The target was the uncharacterized protein y4wH from Sinorhizobium fredii.

Target sequence: MKHIVATLFGILFATAANAAGDSHVLASFPELERALTTGKPVTVTVDLGMCTPATSDTPSTKTRGGVSIDGYRITSDGTLAFADQHFTIDRDGKPVIQFLRYRIRPDGGAEFTMVVFNVPSYERKGTSRVYKCSIGHGLSFFSSQ

Starting minibinder sequence: MKERFEAAYRYLKRESDEKGMAAVDLLLDTPSGEKILVIIMAAGESVLLLLMEDGKLIDVLDMSAEEFRRKIESGEIEKWVND

Co-folded model of the target and the binder:
């Protein structure tokens, strides 16, 4: 009688090598476009304090934020276009929806636009706010892995 | 595509004038054969256009109702959709 139980559980080749990749800065439009068009996840961070108000109705601000780029297109003039929306509560406790529009040109210059609507009426709240930024200056882009 | 935007404009103007707000969806085919959804919302004199592909928001435009009419006529809206 052989009591050799082949307990060959190769138990521990599963290293939990964490796959949380380092964030990689995309410092130029070619790097940004390549990351997106090859299917890499890209995140943008916004620091409007580093941007310049582009209209007389646009206030200076130090607002900061971030979003993962979900849908985008490259338009016929080579501009990267993407957008975002937030349903949130304004400072008066009233529900609003914010639309954010990003346009990044091949030279690295960028425009950020925010428009706010009351909900559910969709009445416009104030005027559009427009900021001039650039890659690495007010808008920073990162890929994971 | 122009005719669909013209019909949407007339509907939105009538309905938003009566009810304060109206919306319409246009499901469009691009020259590449892809489907694009344009959601158009009108309230007062403001018009909001949402460009959607595969359930993802790609672009947003806001304009006056008169500007929307003019841009339909000039072909700028169709150009924006296909850009």
């Amino acid at each position: 009688m052989k009591h050799i139980v082949a307990t060959l559980f190769g138990i521990l080749f599963a290293t939990a090598a964490n796959a949380a990749g380092d964030s990689h800065v995309l410092a130029s439009f070619p790097e940004l476009e390549r990351a997106l068009t090859t299917g890499k996840p890209v995140t943008v961070t916004v620091d409007l304090g580093m941007c310049t108000p582009a209209t007389s109705d646009t206030p200076s601000t130090k607002t900061r934020g971030g979003v993962s780029i979900d849908g985008y297109r490259i338009t016929s003039d080579g501009t990267l276009a993407f957008a975002d929306q937030h349903f949130t509560i304004d400072r008066d406790g009233k529900p609003v929806i914010q639309f954010l529009r990003y346009r990044i040109r091949p030279d690295g210059g960028a425009e950020f636009t925010m428009v706010v609507f009351n909900v559910p009426s969709y009445e416009r709240k104030g005027t559009s706010r427009v900021y001039k930024c650039s890659i690495g200056h007010g808008l920073s882009f990162f890929s994971s892995q | 595509m122009k005719e669909r935007f013209e019909a949407a404009y007339r509907y939105l103007k009538r309905e938003s004038d009566e009810k304060g707000m109206a919306a319409v969806d246009l499901l469009l085919d691009t020259p590449s054969g892809e489907k694009i959804l344009v959601i158009i919302m009108a309230a007062g004199e403001s018009v909001l256009l949402l460009l959607m592909e595969d359930g993802k928001l790609i672009d947003v435009l806001d304009m006056s109702a008169e500007e929307f009419r003019r841009k339909i006529e000039s072909g700028e809206i169709e150009k924006w959709v296909n850009d």

All structures and changes in binding described here were computed, not measured.

## Candidate 1: L57M and D83Y

L57M replaced a leucine in the binder's fourth strand that lay against target A83, D84 and Q85. D83Y replaced the binder's last residue, which touched target T75 and hydrogen-bonded to S76. Predicted binding fell sharply, and the starting design remained the incumbent, the best design so far.

M57 traded target D84 for F99, Y83 hydrogen-bonded to target T75 and D77, and binder D59 lost its salt bridge to target R73. That loss may have mattered, but neither edit could be blamed alone.

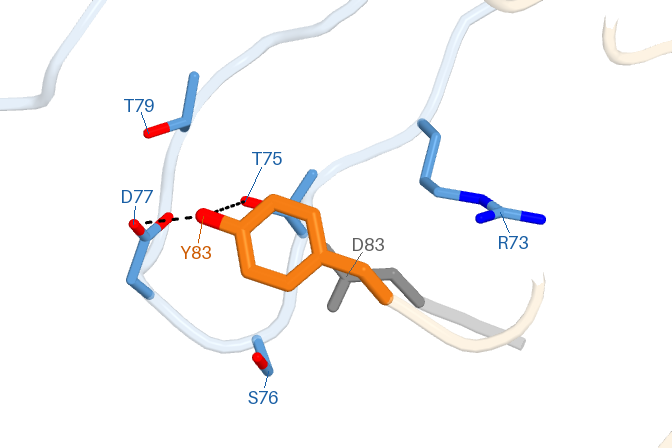
D83Y beside target R73, T75, S76 and D77, with the old side chain gray, the new one orange and target residues blue. The close-ups each come from a single predicted structure, whose polar contacts are dashed; a bond that most other predictions lack is treated as absent in the text.

## Candidate 2: D62E

D62E lengthened an acidic side chain in the fourth strand that formed a salt bridge with target R124. The variant's predicted affinity was essentially maintained, and the edit was not kept.

E62 preserved the bridge and also reached target V115 and S128. The site apparently had room for a longer side chain but gained little from it.

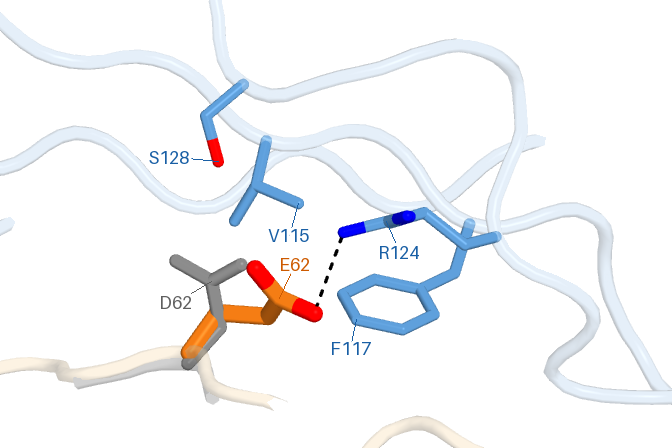
D62E with target V115, F117, R124 and S128.

## Candidate 3: L57Y

L57Y put a phenol in place of the leucine that touched target A83, D84 and Q85. Its effect was to reduce modelled binding relative to the incumbent, which stayed.

Y57 reached target F99 and hydrogen-bonded to Q85 but left D84, while binder M41 parted from target Y122. The new hydrogen bond may not have repaid the cost of stripping water from a hydroxyl.

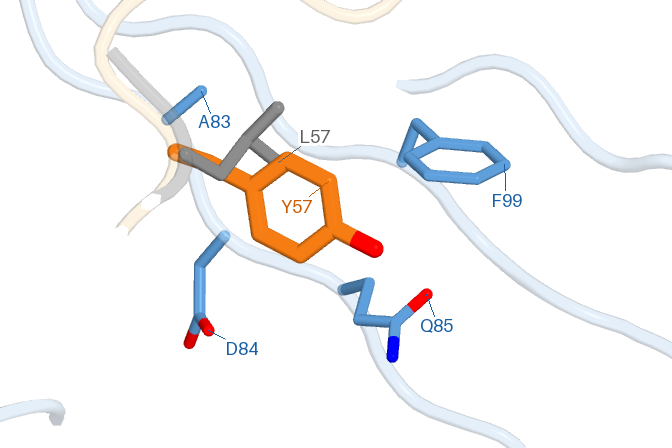
L57Y with target A83, D84, Q85 and F99.

## Candidate 4: V81H

V81H changed a valine in the binder's third helix that only grazed target R73. The edit was predicted to be strongly unfavorable and was discarded.

The binder could no longer be placed on the target with confidence. So slight an original contact did not explain this, although the valine may have supported the binder's own fold.

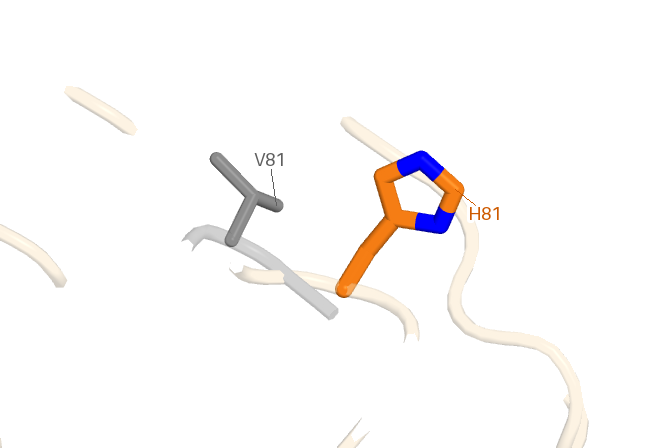
V81H, with the old binder superposed on the new pose.

## Candidate 5: K56N

K56N removed a positive charge from a fourth-strand residue resting on target D70 and G71. Carrying it, the binder formed a predicted interaction that roughly matched the incumbent's, and the lysine was retained.

N56 touched the same target residues, suggesting that this contact did not depend on the charge.

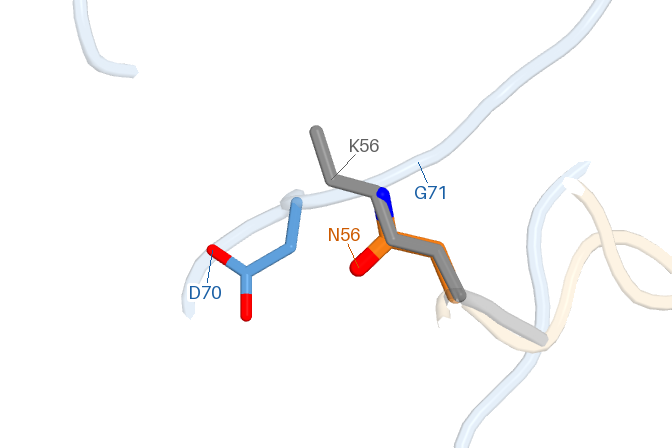
K56N with target D70 and G71.

## Candidate 6: S46E, L51W, D59E and V60Y

In the third strand, S46E altered a serine that brushed target R124, and L51W a leucine against target R73. In the fourth, D59E lengthened the aspartate bridging target R73 and R101, and V60Y enlarged a valine that touched target F99 and bonded through its backbone to R101. Grafting these onto the incumbent loosened its predicted grip, and none was kept.

E46 paired with target R124, W51 stayed on R73, and Y60 spread over target F99, L100, R101 and V115. E59, however, bridged only to R73. Losing the R101 bridge may have outweighed the added packing, though the edits were not tested separately.

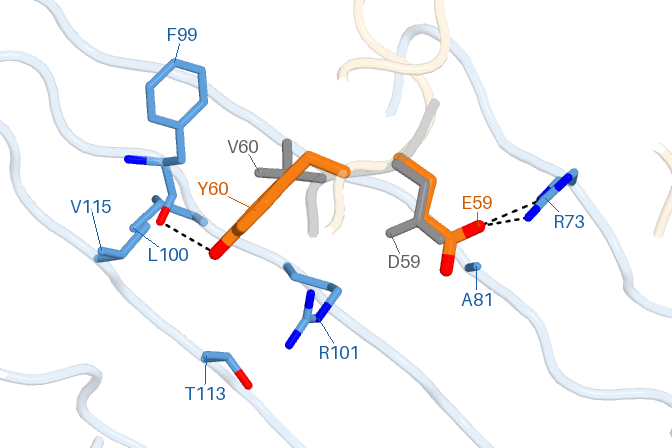
V60Y and D59E with target R73, F99, L100, R101 and V115.

## Candidate 7: L57H

L57H substituted an imidazole for the leucine side chain lying on target A83, D84 and Q85. Computed binding went down, and the incumbent stood.

Like tyrosine, H57 hydrogen-bonded to target Q85 and lost D84. Together, these single edits suggested that a polar ring suited this patch poorly, even when it found a bonding partner.

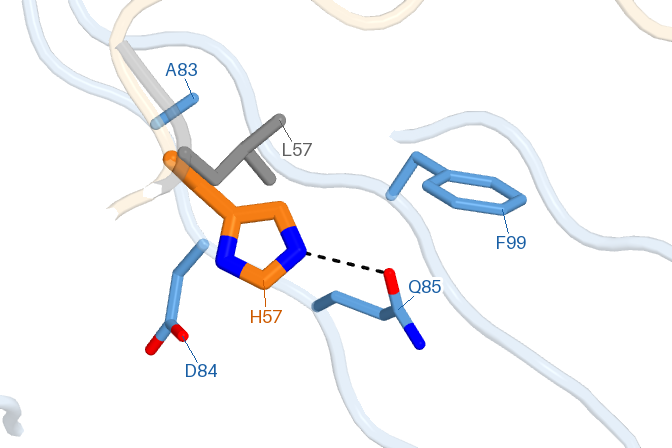
L57H with target A83, D84, Q85 and F99.

## Candidate 8: D59W and D62G

D59W removed the carboxylate paired with target R73 and R101, and D62G the one paired with target R124. The variant's predicted affinity decreased greatly, and it was set aside.

No reliable arrangement of the complex emerged, so new contacts could not be assigned. Depriving the target's arginines of their partners was a plausible cause, as were tryptophan's bulk and glycine's tendency to destabilize a strand.

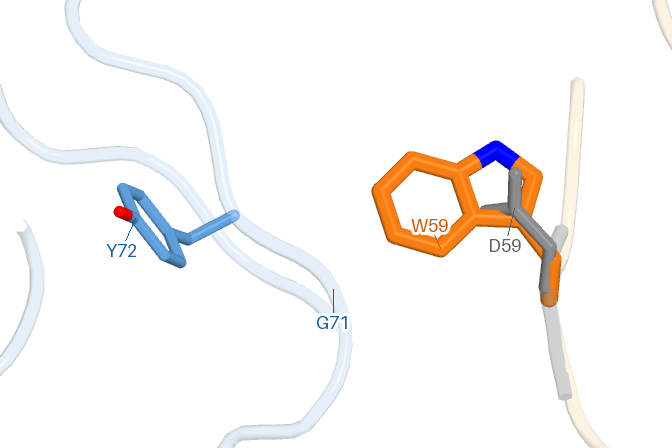
D59W with target G71 and Y72, the old binder superposed on the new pose.

## Candidate 9: L50I and N82Y

L50I reshaped a third-strand side chain on target F99, and N82Y enlarged a third-helix residue at the fringe of target R73. The pair did essentially nothing to predicted binding and was not carried forward.

I50 still met F99, and Y82 remained marginal to R73. Either aliphatic isomer seemed able to cover the target's phenyl ring.

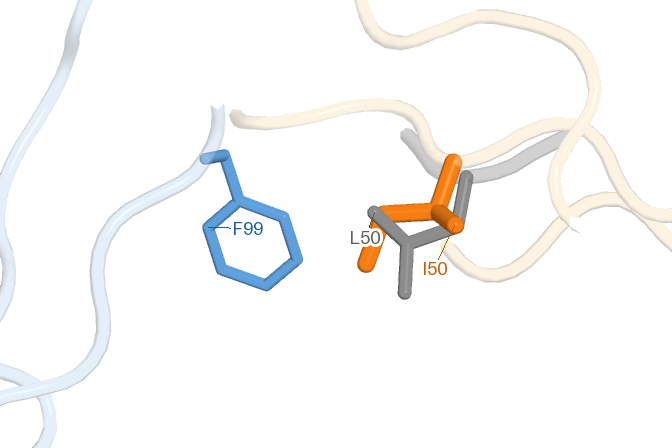
L50I with target F99.

## Candidate 10: D83S

D83S shortened and neutralized the terminal side chain that touched target T75 and hydrogen-bonded to S76. The prediction for this edit was unfavorable, and the aspartate stayed.

S83 kept target T75 and made a backbone hydrogen bond to R73, but its bonds to S76 were gone. Binder D59 exchanged target R73 for R103, and binder W80 lost its backbone bond to R73. The aspartate probably helped to hold this polar network in place.

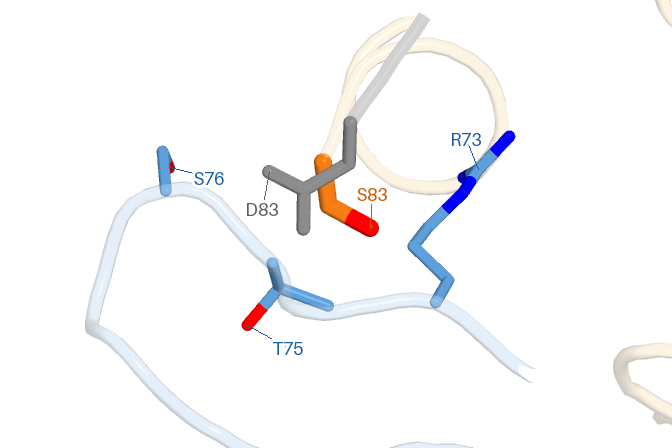
D83S with target R73, T75 and S76.

## Candidate 11: A43S, D62T, K79R and D83S

A43S added a hydroxyl to a second-strand alanine on target Y122, and D62T removed the charge facing target R124. K79R changed a helical residue with no lasting target contact, and D83S replaced the partner of target T75 and S76. With all four, the modelled interaction was about as strong as that of the incumbent, which was retained.

S43 only skimmed target S121, Y122 and E123, T62 lay against V115, S83 kept T75, and R79 found no steady partner. The salt bridge at binder position 62 thus appeared dispensable. Something seemingly offset the cost of D83S, perhaps the survival here of the bonds from binder D59 and W80 to target R73.

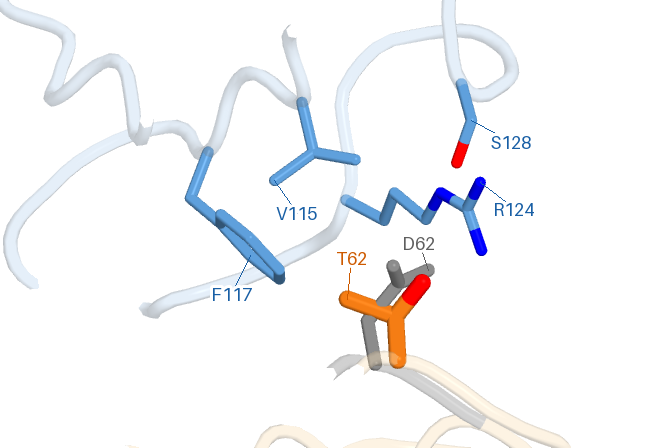
D62T with target V115, F117, R124 and S128.

## Candidate 12: L48Y and D83Y

L48Y replaced a third-strand leucine seated on target F99 and F117, and D83Y the aspartate at target T75 and S76. Adding both to the incumbent greatly weakened its expected hold, and both were dropped.

The modelled complex was too uncertain for its contacts to be read. Tyrosine may have crowded the target's phenylalanines, but D83Y had also been part of an earlier steep decline, so the cause remained open.

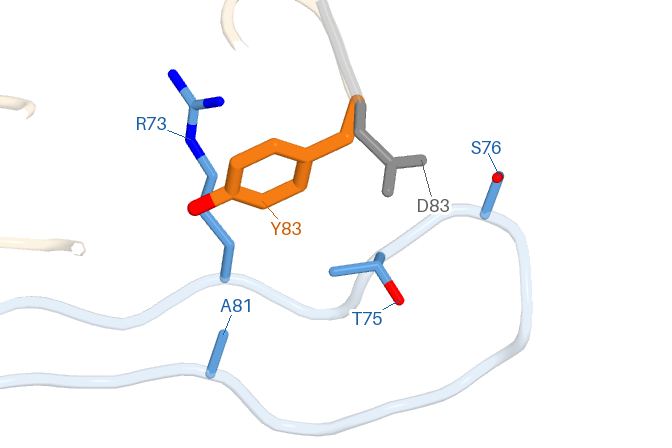
D83Y with target R73, T75, S76 and A81.

## Candidate 13: L57F and D62V

L57F placed a phenyl ring where leucine touched target A83, D84 and Q85, and D62V made the partner of target R124 nonpolar. Predicted binding went up, and this candidate became the incumbent.

F57 kept the leucine's contacts and added target F99, while V62 gave up the salt bridge to rest on target V115 and F117. Both plausibly buried more of the target's hydrophobic strand surface. Unlike methionine, tyrosine and histidine, phenylalanine also retained target D84, although its contribution could not be separated from the valine's.

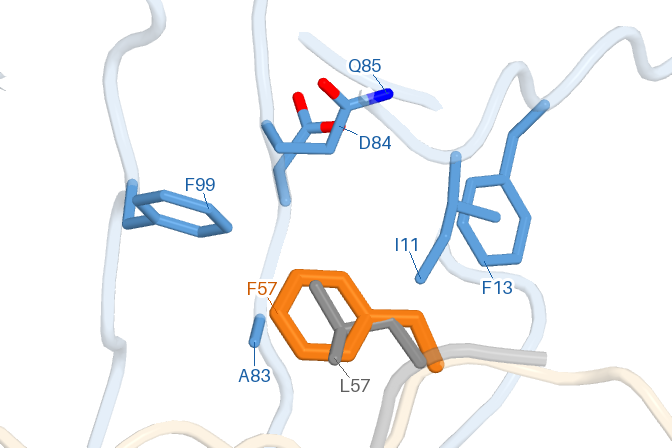
L57F with target A83, D84, Q85 and F99, the old binder superposed on the new pose.

## Candidate 14: E34R, A43S, E45D and S46T

E34R in the second strand and E45D in a loop altered residues without persistent target contacts. A43S changed the alanine on target Y122, and S46T the serine that brushed target R124. The variant's computed affinity increased, and all four edits passed into the new incumbent.

S43 hydrogen-bonded to the backbone of target S121 and Y122, and T46 pressed against target F117 and R124. R34 and D45 still had no steady partners, making the other two edits the likelier contributors, though none was isolated. S43 had not made these bonds in candidate 11, so they seemed to depend on its surroundings.

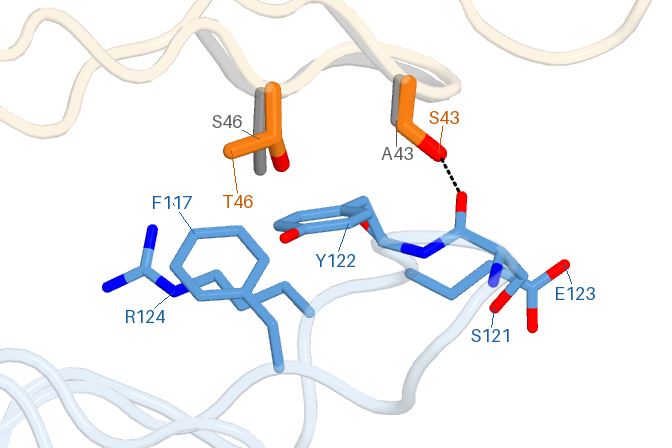
A43S and S46T with target F117, S121, Y122 and R124.

## Candidate 15: M21S, S43G, K56S and F57L

M21S shortened a first-strand methionine on target Y122, and S43G removed the hydroxyl bonded to the backbone of target S121 and Y122. K56S trimmed the lysine on target D70 and G71, and F57L removed the ring spanning target A83, D84, Q85 and F99. Together they slightly reduced predicted binding, leaving the incumbent in place.

S21 merely grazed target P120 and S121, G43 had no stable contact, S56 kept only D70, and L57 lost Q85 and F99. Binder I40, A42 and L48 came to touch target Y122, which may have cushioned these losses.

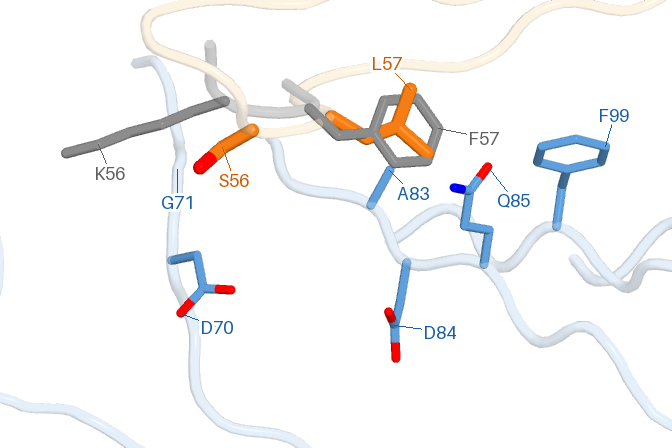
F57L and K56S with target D70, G71, A83, D84, Q85 and F99.

## Candidate 16: M41I

M41I exchanged a flexible second-strand side chain on target Y122 for a branched one. The edit was predicted to be favorable, and the variant became the incumbent.

I41 stayed on Y122, and binder L48 now reached that ring too. Beta-branched residues suit strands, so isoleucine may have steadied the packing around the tyrosine.

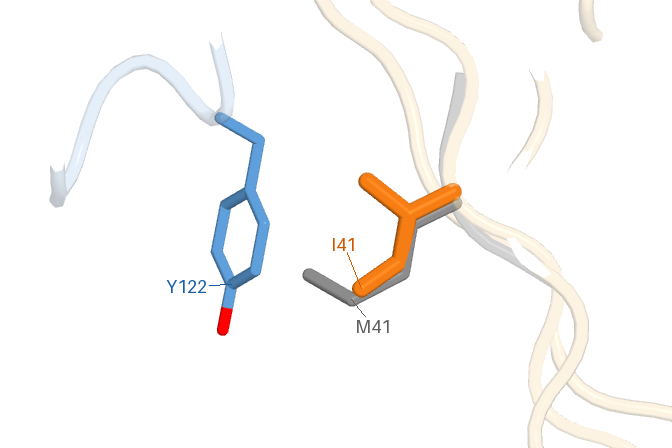
M41I with target Y122.

## Candidate 17: M21W, S43L, T46E and D83L

M21W enlarged the methionine on target Y122, and S43L replaced the serine bonded to the backbone of target S121 and Y122. T46E put a charge on the residue touching target F117, and D83L took one from the partner of target T75 and S76. Carrying these, the binder formed a far weaker predicted interaction than the incumbent, and the edits were rejected.

L43 touched target F117 and Y122, and E46 paired with R124, but W21 had no steady contact and L83 lost the bonds to target S76. Binder I41 and L48 also left target Y122. Disrupted packing around that ring and the missing hydrogen bonds probably both contributed.

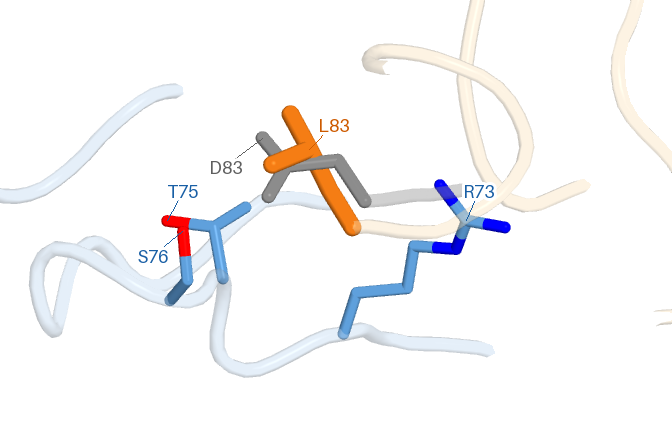
D83L with target R73, T75 and S76.

## The resulting design

The best design was candidate 16, which carried E34R, M41I, A43S, E45D, S46T, L57F and D62V. It was predicted to bind far better than the starting design, with a confidently modelled interface.

Final sequence: MKERFEAAYRYLKRESDEKGMAAVDLLLDTPSGRKILVIIIASGDTVLLLLMEDGKFIDVLVMSAEEFRRKIESGEIEKWVND

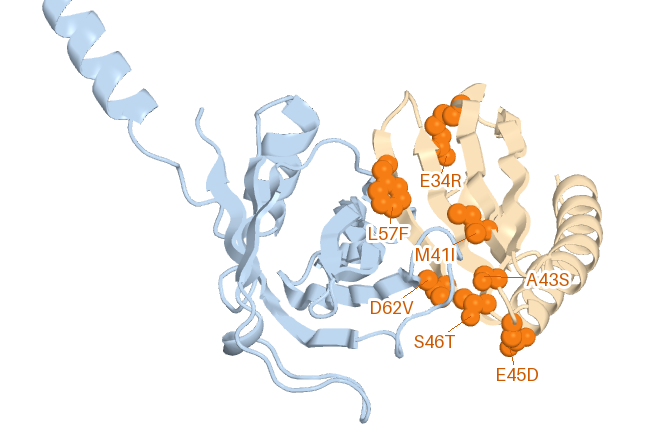
The whole final complex, with the target pale blue, the binder pale orange and side chains that differ from the start as orange spheres.

The predictions favored nonpolar side chains over the target's strands: binder F57 across target A83 to Q85 and F99, binder V62 on target V115 and F117, and aliphatic residues at binder positions 48, 50 and 60 around target F99. At the loop bearing target Y122, they favored hydrophobic packing from binder M21, I41 and L48, with a small hydrogen-bond donor at position 43 and a nearby threonine at 46 against target F117. Among the adopted edits, only M41I showed its benefit alone.

On the polar side, the predictions favored keeping binder D59 paired with target R73 and R101, and binder D83 bonded to target S76, while the unedited binder I58 covered target G71 to R73. Charge seemed optional at binder positions 56 and 62. The predictions argued against polar rings at binder position 57, histidine at 81 and a lone change to serine at 83, and, less certainly because the edits came in groups, against bulky replacements at 21, 43, 48, 59, 60 and 83.